# Side-chain replacements in a minibinder against ribosomal protein bS6

The starting design is a helical minibinder of 91 residues, modelled against the strands and an adjoining loop of small ribosomal subunit protein bS6 from Chloroflexota.

Target sequence: MASNSVKEGPKVEDKQLRDYELVFIVSPEVGEEALEAIVGSVKQFITDKGGVISDEERWGKRRLAYPIKRFREGNYVLTRFKMKPAWSKELEANLKIAEGILRHLLVRLDS

Starting design: GNLSEDDALILEILLIEFKMLMSFAGFNSPEYKEIAKLLEKVLKSGEGMKEAIKMAKKAAKKLDDDDEDDRDMKAVLKAAIDFLEKEEENQ

Predicted starting complex, target first:
Amino acid sequence: MASNSVKEGPKVEDKQLRDYELVFIVSPEVGEEALEAIVGSVKQFITDKGGVISDEERWGKRRLAYPIKRFREGNYVLTRFKMKPAWSKELEANLKIAEGILRHLLVRLDS
Amino acid sequence: GNLSEDDALILEILLIEFKMLMSFAGFNSPEYKEIAKLLEKVLKSGEGMKEAIKMAKKAAKKLDDDDEDDRDMKAVLKAAIDFLEKEEENQ
């Protein structure tokens, strides 16, 4: 059974930028300055990894259909970007631990 | 589509909340995936509201009020049903 260096073959597609859509909800308790810092850090991560921001939409503070961490509102931010798929797990990990981000949804748009 | 720009944004936000909860809480059955497809169809064309309402109500009936994730999903489904019923009345 030879299960040695096969892992390197699947990473070839990691060199191509793919289209992503990220929606995240920011706590209503963060002030405007902190909100901009959070959004800026997400974009910085993407660009530091060679990605390209395609579009950003701010949908503002919206009532949530269900409470998240006891909050009934949140600020919705949509970011569309290109990034190598190899970085998606690290991006998701950073979003999970980011103070002030209540939820996120990262979707790869192409196949 | 048939939806106004404001109504389309409301539905898009509900669809996002629905998909977030599907991913976060593991609602990945074919039934939930079909509801997502029906809501996307309404968002794009305004068609399929009755079918989306029917499927969402069927799924909501199966959810357990004693389970926190099920309560959250029921709330999202109810919000979508309420929205769609109001839009259908306006047609």
């Amino acid at each position: 059974m030879a299960s040695n260096s096969v892992k390197e073959g699947p990473k070839v597609e990691d060199k191509q930028l793919r289209d992503y859509e990220l929606v995240f909800i920011v706590s209503p308790e963060v002030g405007e300055e902190a909100l901009e810092a959070i959004v800026g850090s997400v974009k910085q991560f993407i660009t530091d990894k060679g990605g390209v921001i395609s579009d950003e939409e701010r949908w503002g503070k919206r009532r949530l259909a269900y409470p998240i961490k006891r909050f009934r509102e949140g600020n919705y931010v949509l970011t569309r970007f290109k990034m190598k798929p190899a970085w998606s797990k690290e991006l998701e990990a950073n979003l999970k631990i980011a103070e002030g981000i209540l939820r996120h949804l990262l979707v790869r748009l192409d196949s | 589509g048939n939806l106004s720009e404001d109504d389309a944004l409301i539905l898009e936000i509900l669809l996002i909340e629905f998909k977030m909860l599907m991913s976060f809480a593991g609602f990945n059955s074919p039934e939930y995936k079909e509801i997502a497809k029906l809501l996307e169809k309404v968002l794009k064309s305004g068609e399929g509201m009755k079918e989306a309402i029917k499927m969402a109500k069927k799924a909501a009936k199966k959810l357990d009020d004693d389970d926190e994730d099920d309560r959250d999903m029921k709330a999202v489904l109810k919000a979508a049903i309420d929205f769609l019923e109001k839009e259908e009345e306006n047609q």

The binder's first helix supplies most of the interface. Its Leu9, Glu12, Ile13 and Ile16 gather around target Trp59, while Lys19, Met20 and Phe24 lie over the strand running from target Arg103 to Leu105. Binder Glu17 and Leu21, joined by Asp72 and Val76 of the fourth helix, meet the target loop around Ala65 and Tyr66.

All structures and binding outcomes described here are computed, not measured. Each mutant is built from, and compared with, the best design so far, called the template.

## 1. L9F and L21K

The mutant carrying L9F and L21K shows a large loss of predicted affinity. In the template, these two leucines rest against target Trp59 and Tyr66 respectively. Extra bulk at the first site or charge at the second may disturb that packing, but the mutant has no reliable pose to confirm either.

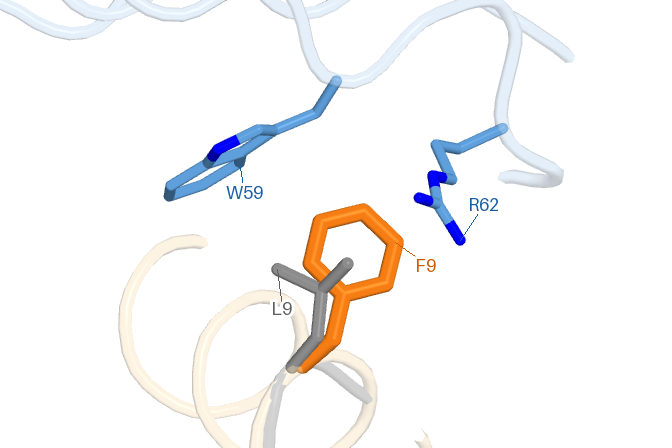
L9F near target Trp59 and Arg62, overlaid on the template's pose, with the old side chain gray, the new one orange and target residues blue. Throughout, dashed lines are the polar contacts of just the one model drawn; a bond that most other predictions lack is treated as absent in the text.

## 2. I13W and K19V

Once I13W and K19V are introduced, the design is predicted to be a much weaker binder. Binder Ile13 sits among target Trp59, Arg62 and Tyr76, where an indole may not fit, and valine may fall short of target Leu105, which Lys19 touches. The mutant cannot be placed with confidence.

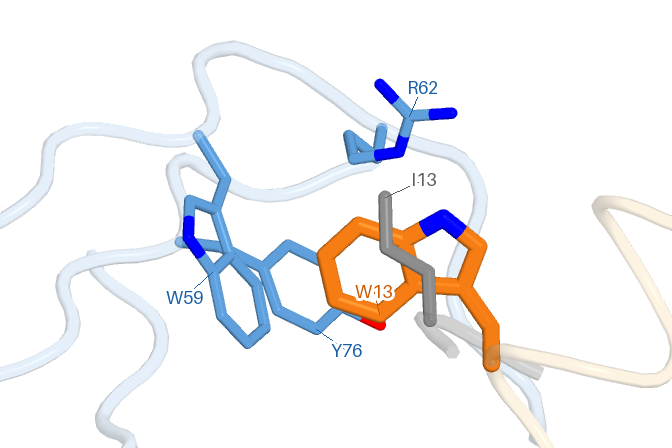
I13W with target Trp59, Arg62 and Tyr76.

## 3. E17Q and E88I

When E17Q and E88I enter the template, predicted binding improves. Binder Glu17 packs against target Leu64 and Ala65 and hydrogen-bonds to the Ala65 backbone. Gln17 keeps that bond and adds others to the target's Arg63 backbone and Tyr76. It also lies against target Tyr66, bonding to it through its own backbone.

An amide both donates and accepts hydrogen bonds, which plausibly suits this loop better than a carboxylate. Position 88 has no lasting target contact in either form, so E17Q is the likelier cause, although it is not tested alone. Both replacements are carried forward.

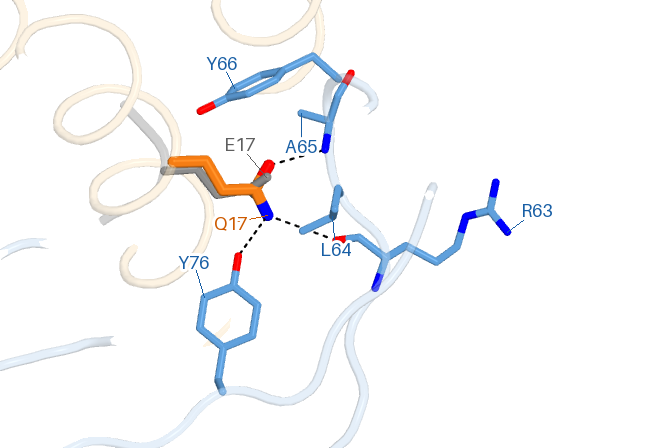
E17Q with target Arg63, Leu64, Ala65, Tyr66 and Tyr76.

## 4. E12Y and K19R

E12Y with K19R makes predicted binding far weaker. Binder Glu12 and Lys19 lie against target Trp59 and Leu105 respectively. Tyrosine brings a rigid ring, and arginine keeps the charge but broadens the tip. No dependable pose emerges, so the contacts do not explain the loss.

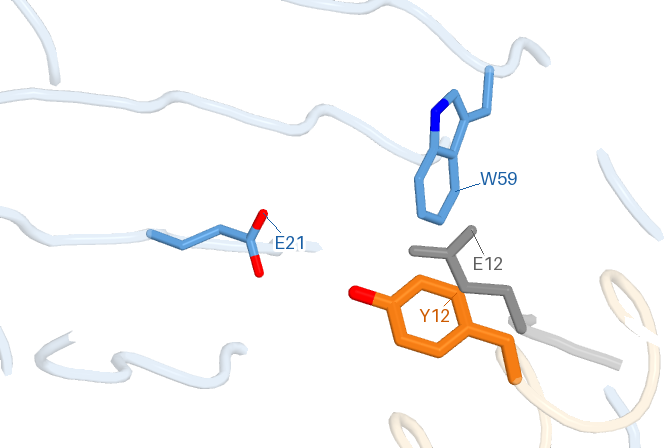
E12Y with target Glu21 and Trp59.

## 5. E12D and V76Q

Given E12D and V76Q, the binder will likely bind the target much worse. Aspartate shortens the side chain that meets target Trp59, and glutamine puts a longer, polar group where binder Val76 touches target Ala65 and Tyr66. Either could cost nonpolar contact, though the mutant's position is uncertain.

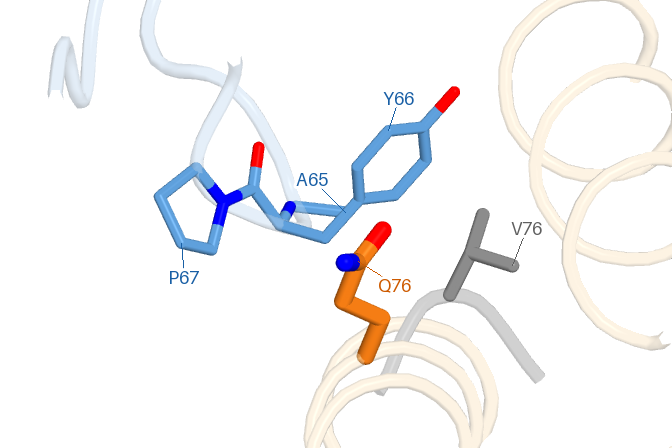
V76Q overlaid on the template's pose, with target Ala65, Tyr66 and Pro67.

## 6. L9D and Q17F

The combination of L9D and Q17F gives a steep drop in predicted affinity, and no trustworthy pose. Aspartate sets a charge where binder Leu9 covers target Trp59, while phenylalanine cannot make the side-chain hydrogen bonds of Gln17. Both are plausible liabilities.

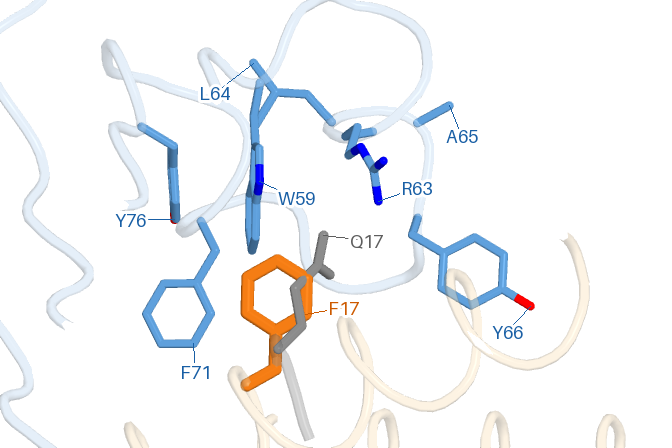
Q17F with target Trp59, Arg63 to Tyr66, Phe71 and Tyr76.

## 7. E12I and I16M

With E12I and I16M in place, the design is expected to bind far more weakly. Both original residues touch target Trp59, and Ile16 also reaches target Val23. Adding nonpolar character at 12 and length at 16 does not help in combination, and the model finds no convincing placement to show why.

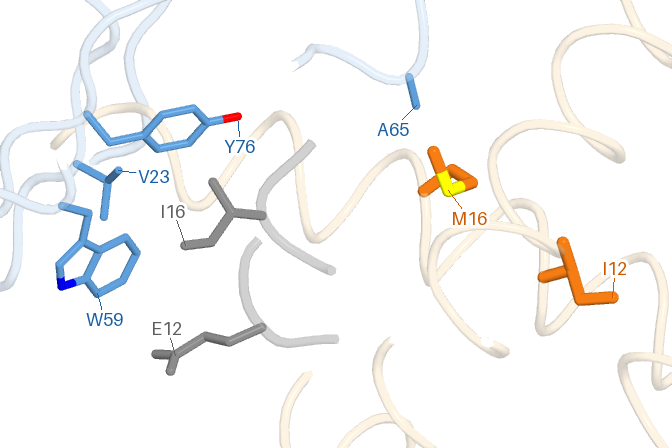
I16M and E12I overlaid on the template's pose, with target Val23, Trp59, Ala65 and Tyr76.

## 8. D72F and A75G

Introducing D72F and A75G greatly weakens modelled binding. Binder Phe72 keeps the contact of Asp72 with target Tyr66 and adds Pro67, and binder Gln17 gains packing against target Ala65. Ala75 grazes target Ala65 and Tyr66, whereas Gly75 grazes only Ala65. These changes hardly account for the loss, though glycine may destabilize the fourth helix.

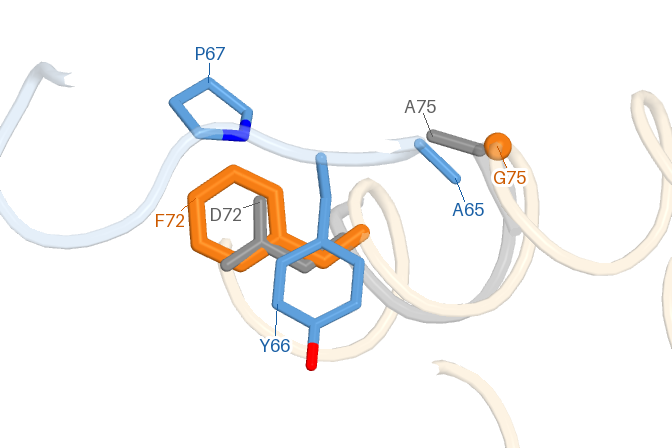
D72F and A75G with target Ala65, Tyr66 and Pro67.

## 9. Q17F and M20F

Q17F and M20F together make computed binding much weaker, leaving the pose unresolved. Binder Met20 spreads across target Val23, Ile25, Arg103, His104 and Leu105, a surface that its flexible chain may follow better than a ring. As in mutant 6, the amide of Gln17 is also removed.

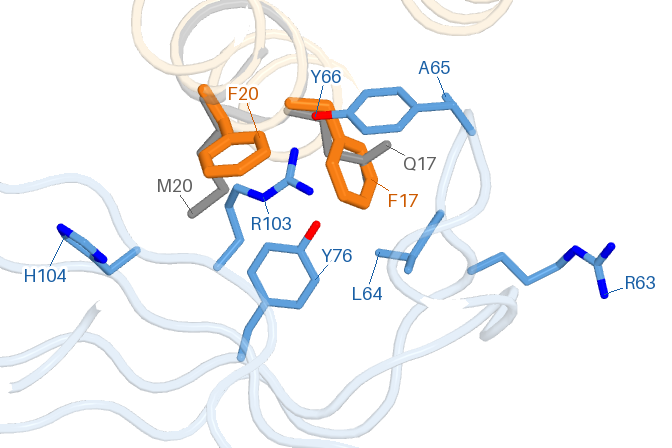
Q17F and M20F overlaid on the template's pose, with target Arg63 to Tyr66, Tyr76, Arg103 and His104.

## 10. L21R and D72M

A binder bearing L21R and D72M will likely bind far worse. Both original residues lie against target Tyr66, so two sides of that contact change at once. Charge in place of leucine may be unwelcome, as suspected for mutant 1, but again no reliable pose is available.

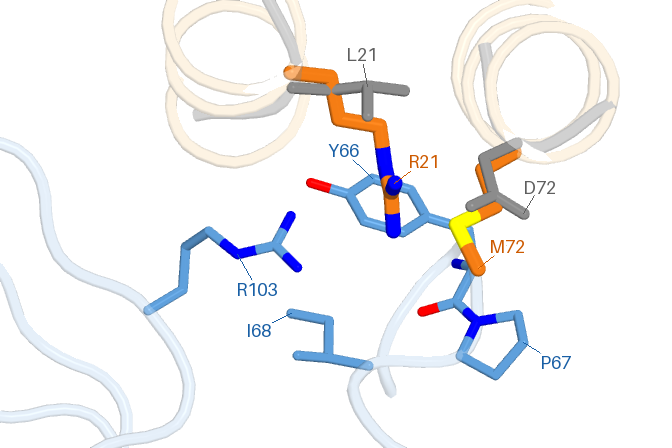
D72M and L21R overlaid on the template's pose, with target Tyr66, Pro67, Ile68 and Arg103.

## 11. I16T and E31P

The mutant with I16T and E31P gains predicted affinity. Binder Ile16 touches target Val23 and Trp59, while the smaller Thr16 touches only Val23. Position 31, in the second helix, has no steady contact with the target before or after.

The contacts therefore do not explain the gain. Threonine may ease crowding, which would fit the result with methionine in mutant 7, or proline may influence the binder's own fold. Both replacements join the template.

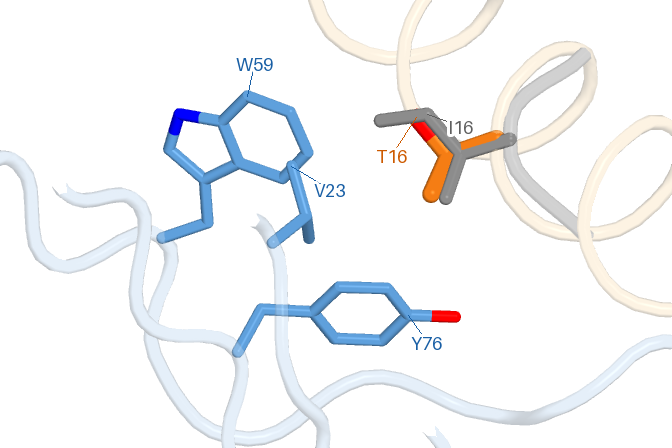
I16T with target Val23, Trp59 and Tyr76.

## 12. K19Y and A75I

Once K19Y and A75I are made, the design becomes a far weaker binder in prediction. Tyrosine replaces the flexible lysine against target Leu105, and isoleucine adds branched bulk where alanine only brushes target Ala65. The mutant cannot be reliably positioned. Like the valine and arginine tried at 19, tyrosine has a partner that could be responsible.

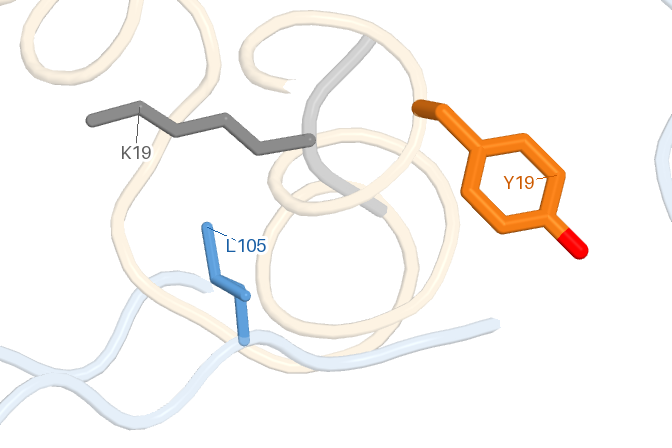
K19Y overlaid on the template's pose, with target Leu105.

## 13. L9H and F24I

When the template receives L9H and F24I, predicted binding is sharply weakened. Binder His9 stays against target Trp59 and adds a hydrogen bond to target Arg62. Ile24, like Phe24, packs against target Arg103. With no contact lost, the cause is unclear, though leucine may cover the indole better, and an aromatic face may suit arginine better.

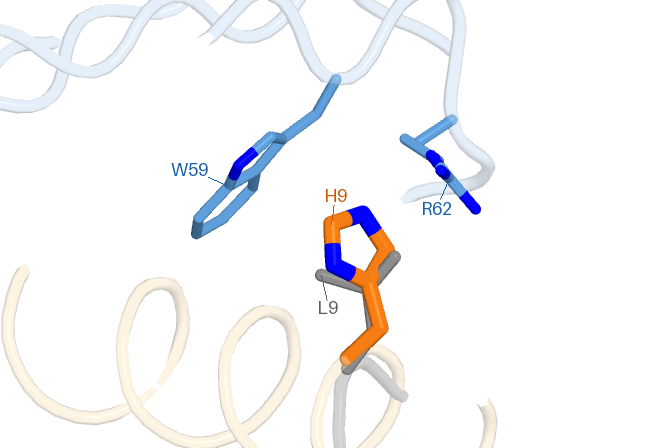
L9H with target Trp59 and Arg62.

## 14. D72N and A75K

D72N and A75K make essentially no difference to predicted binding. Binder Asn72 preserves the contact with target Tyr66. Lys75 reaches that ring too, unlike the alanine it replaces, but brings its positive charge near target Arg72. Packing and repulsion may offset each other, and the template is retained.

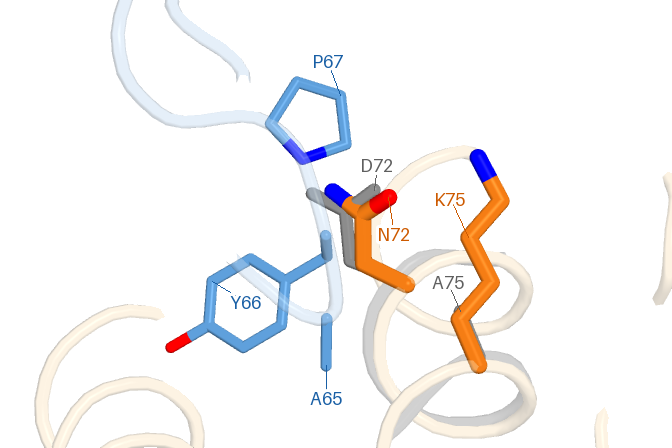
A75K and D72N with target Ala65, Tyr66 and Pro67.

## 15. E12R and A59V

If the binder is given E12R and A59V, it will likely bind the target better. Binder Arg12 lies against target Trp59, as Glu12 does, and adds a salt bridge with target Glu57, despite approaching the like charge of target Arg80. The tyrosine, aspartate and isoleucine tried here could not form that bridge.

Binder position 59, in the third helix, makes no persistent target contact with either residue. E12R is thus the more probable source of the gain, and both replacements are carried forward.

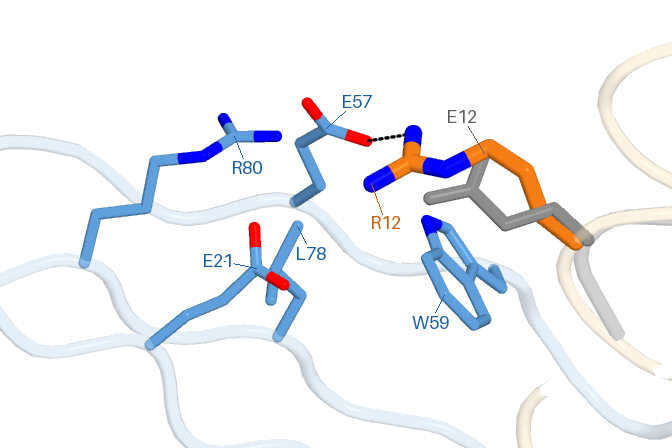
E12R with target Glu21, Glu57, Trp59, Leu78 and Arg80.

## 16. Q17S and M20F

The mutant combining Q17S and M20F suffers a large predicted loss of affinity. Binder Ser17 holds none of the glutamine's contacts, presumably being too short. Phe20 retains the partners of Met20 and adds target Phe71, but the pose shifts.

Binder Ile13 leaves target Tyr76, and binder Leu21 and Asp72 leave target Tyr66. New salt bridges from binder Glu68 and Asp69 to target Arg70 apparently do not compensate.

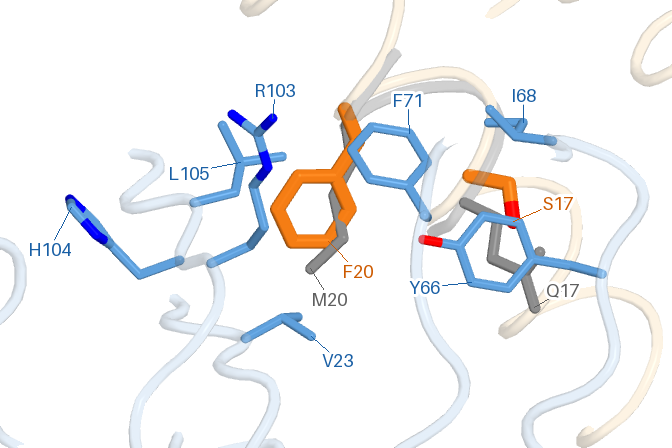
M20F and Q17S with target Val23, Tyr66, Ile68, Phe71 and Arg103 to Leu105.

## 17. N2K and D72N

After N2K and D72N, the design is predicted to be neither a tighter nor a weaker binder, and the template stands. Position 2, in a binder loop, never settles against the target, and Asn72 again keeps the contact with target Tyr66. Together with mutant 14, this suggests that the charge at binder position 72 is dispensable.

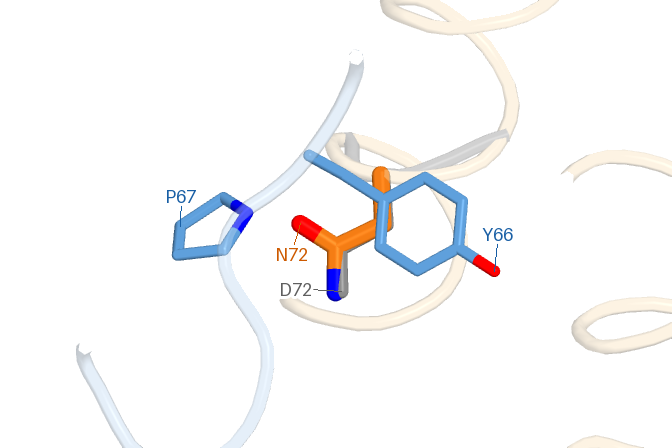
D72N with target Tyr66 and Pro67.

## 18. L21R and A75L

With L21R and A75L introduced, predicted binding is weakened. Binder Arg21 still touches target Tyr66 but sits near the positive charge of target Arg103. Leu75 reaches Tyr66, which Ala75 does not, while binder Gln17 loses its packing against that ring. Repulsion at 21 would also fit mutants 1 and 10, although none isolates it.

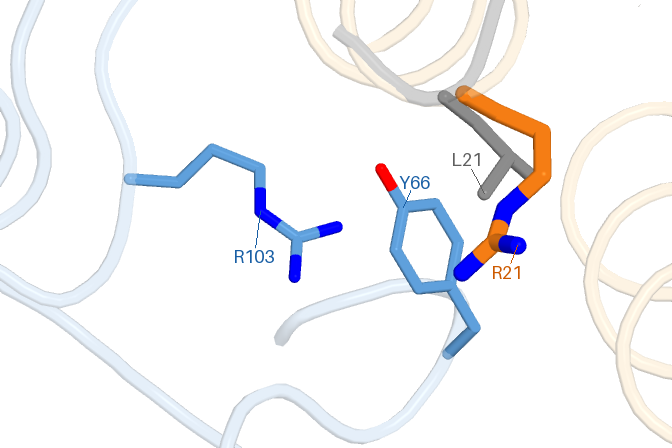
L21R with target Tyr66 and Arg103.

## The final design and what the predictions favor

The best design is mutant 15, which combines E12R, I16T, E17Q, E31P, A59V and E88I. It has a confidently modelled interface and is predicted to bind far better than the starting design.

Final design: GNLSEDDALILRILLTQFKMLMSFAGFNSPPYKEIAKLLEKVLKSGEGMKEAIKMAKKVAKKLDDDDEDDRDMKAVLKAAIDFLEKEIENQ

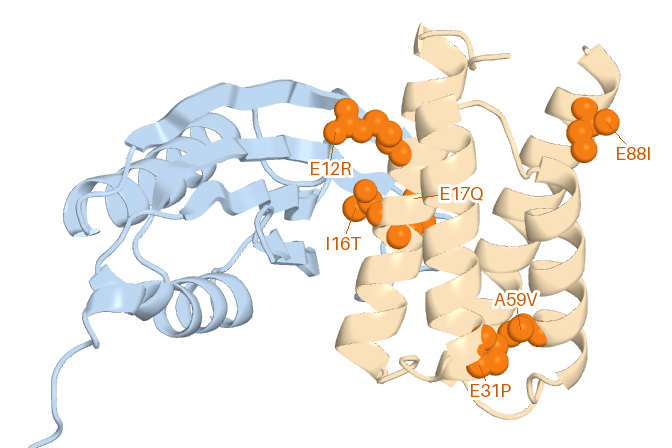
The final complex, with the target pale blue, the binder pale orange and side chains that differ from the start as orange spheres.

Because the replacements come in pairs, preferences at single positions remain inferences. Around target Trp59, the predictions favor aliphatic residues at binder positions 9 and 13, an arginine at 12 that reaches target Glu57, and a small threonine at 16 against target Val23. Along the strand from target Arg103 to Leu105, they favor keeping flexible Lys19 and Met20 and aromatic Phe24.

At the target loop, they favor glutamine at binder position 17, for its reach and hydrogen bonding, with Leu21 and Val76 providing nonpolar contact to target Tyr66. Position 72 accepts aspartate or asparagine, and nothing tried at 75 improves on alanine.

The predictions argue against new aromatic rings along the first helix, positive charge at position 21, and giving up the amide at 17. They favor side chains matched in size and polarity to their sites over those that merely add contacts.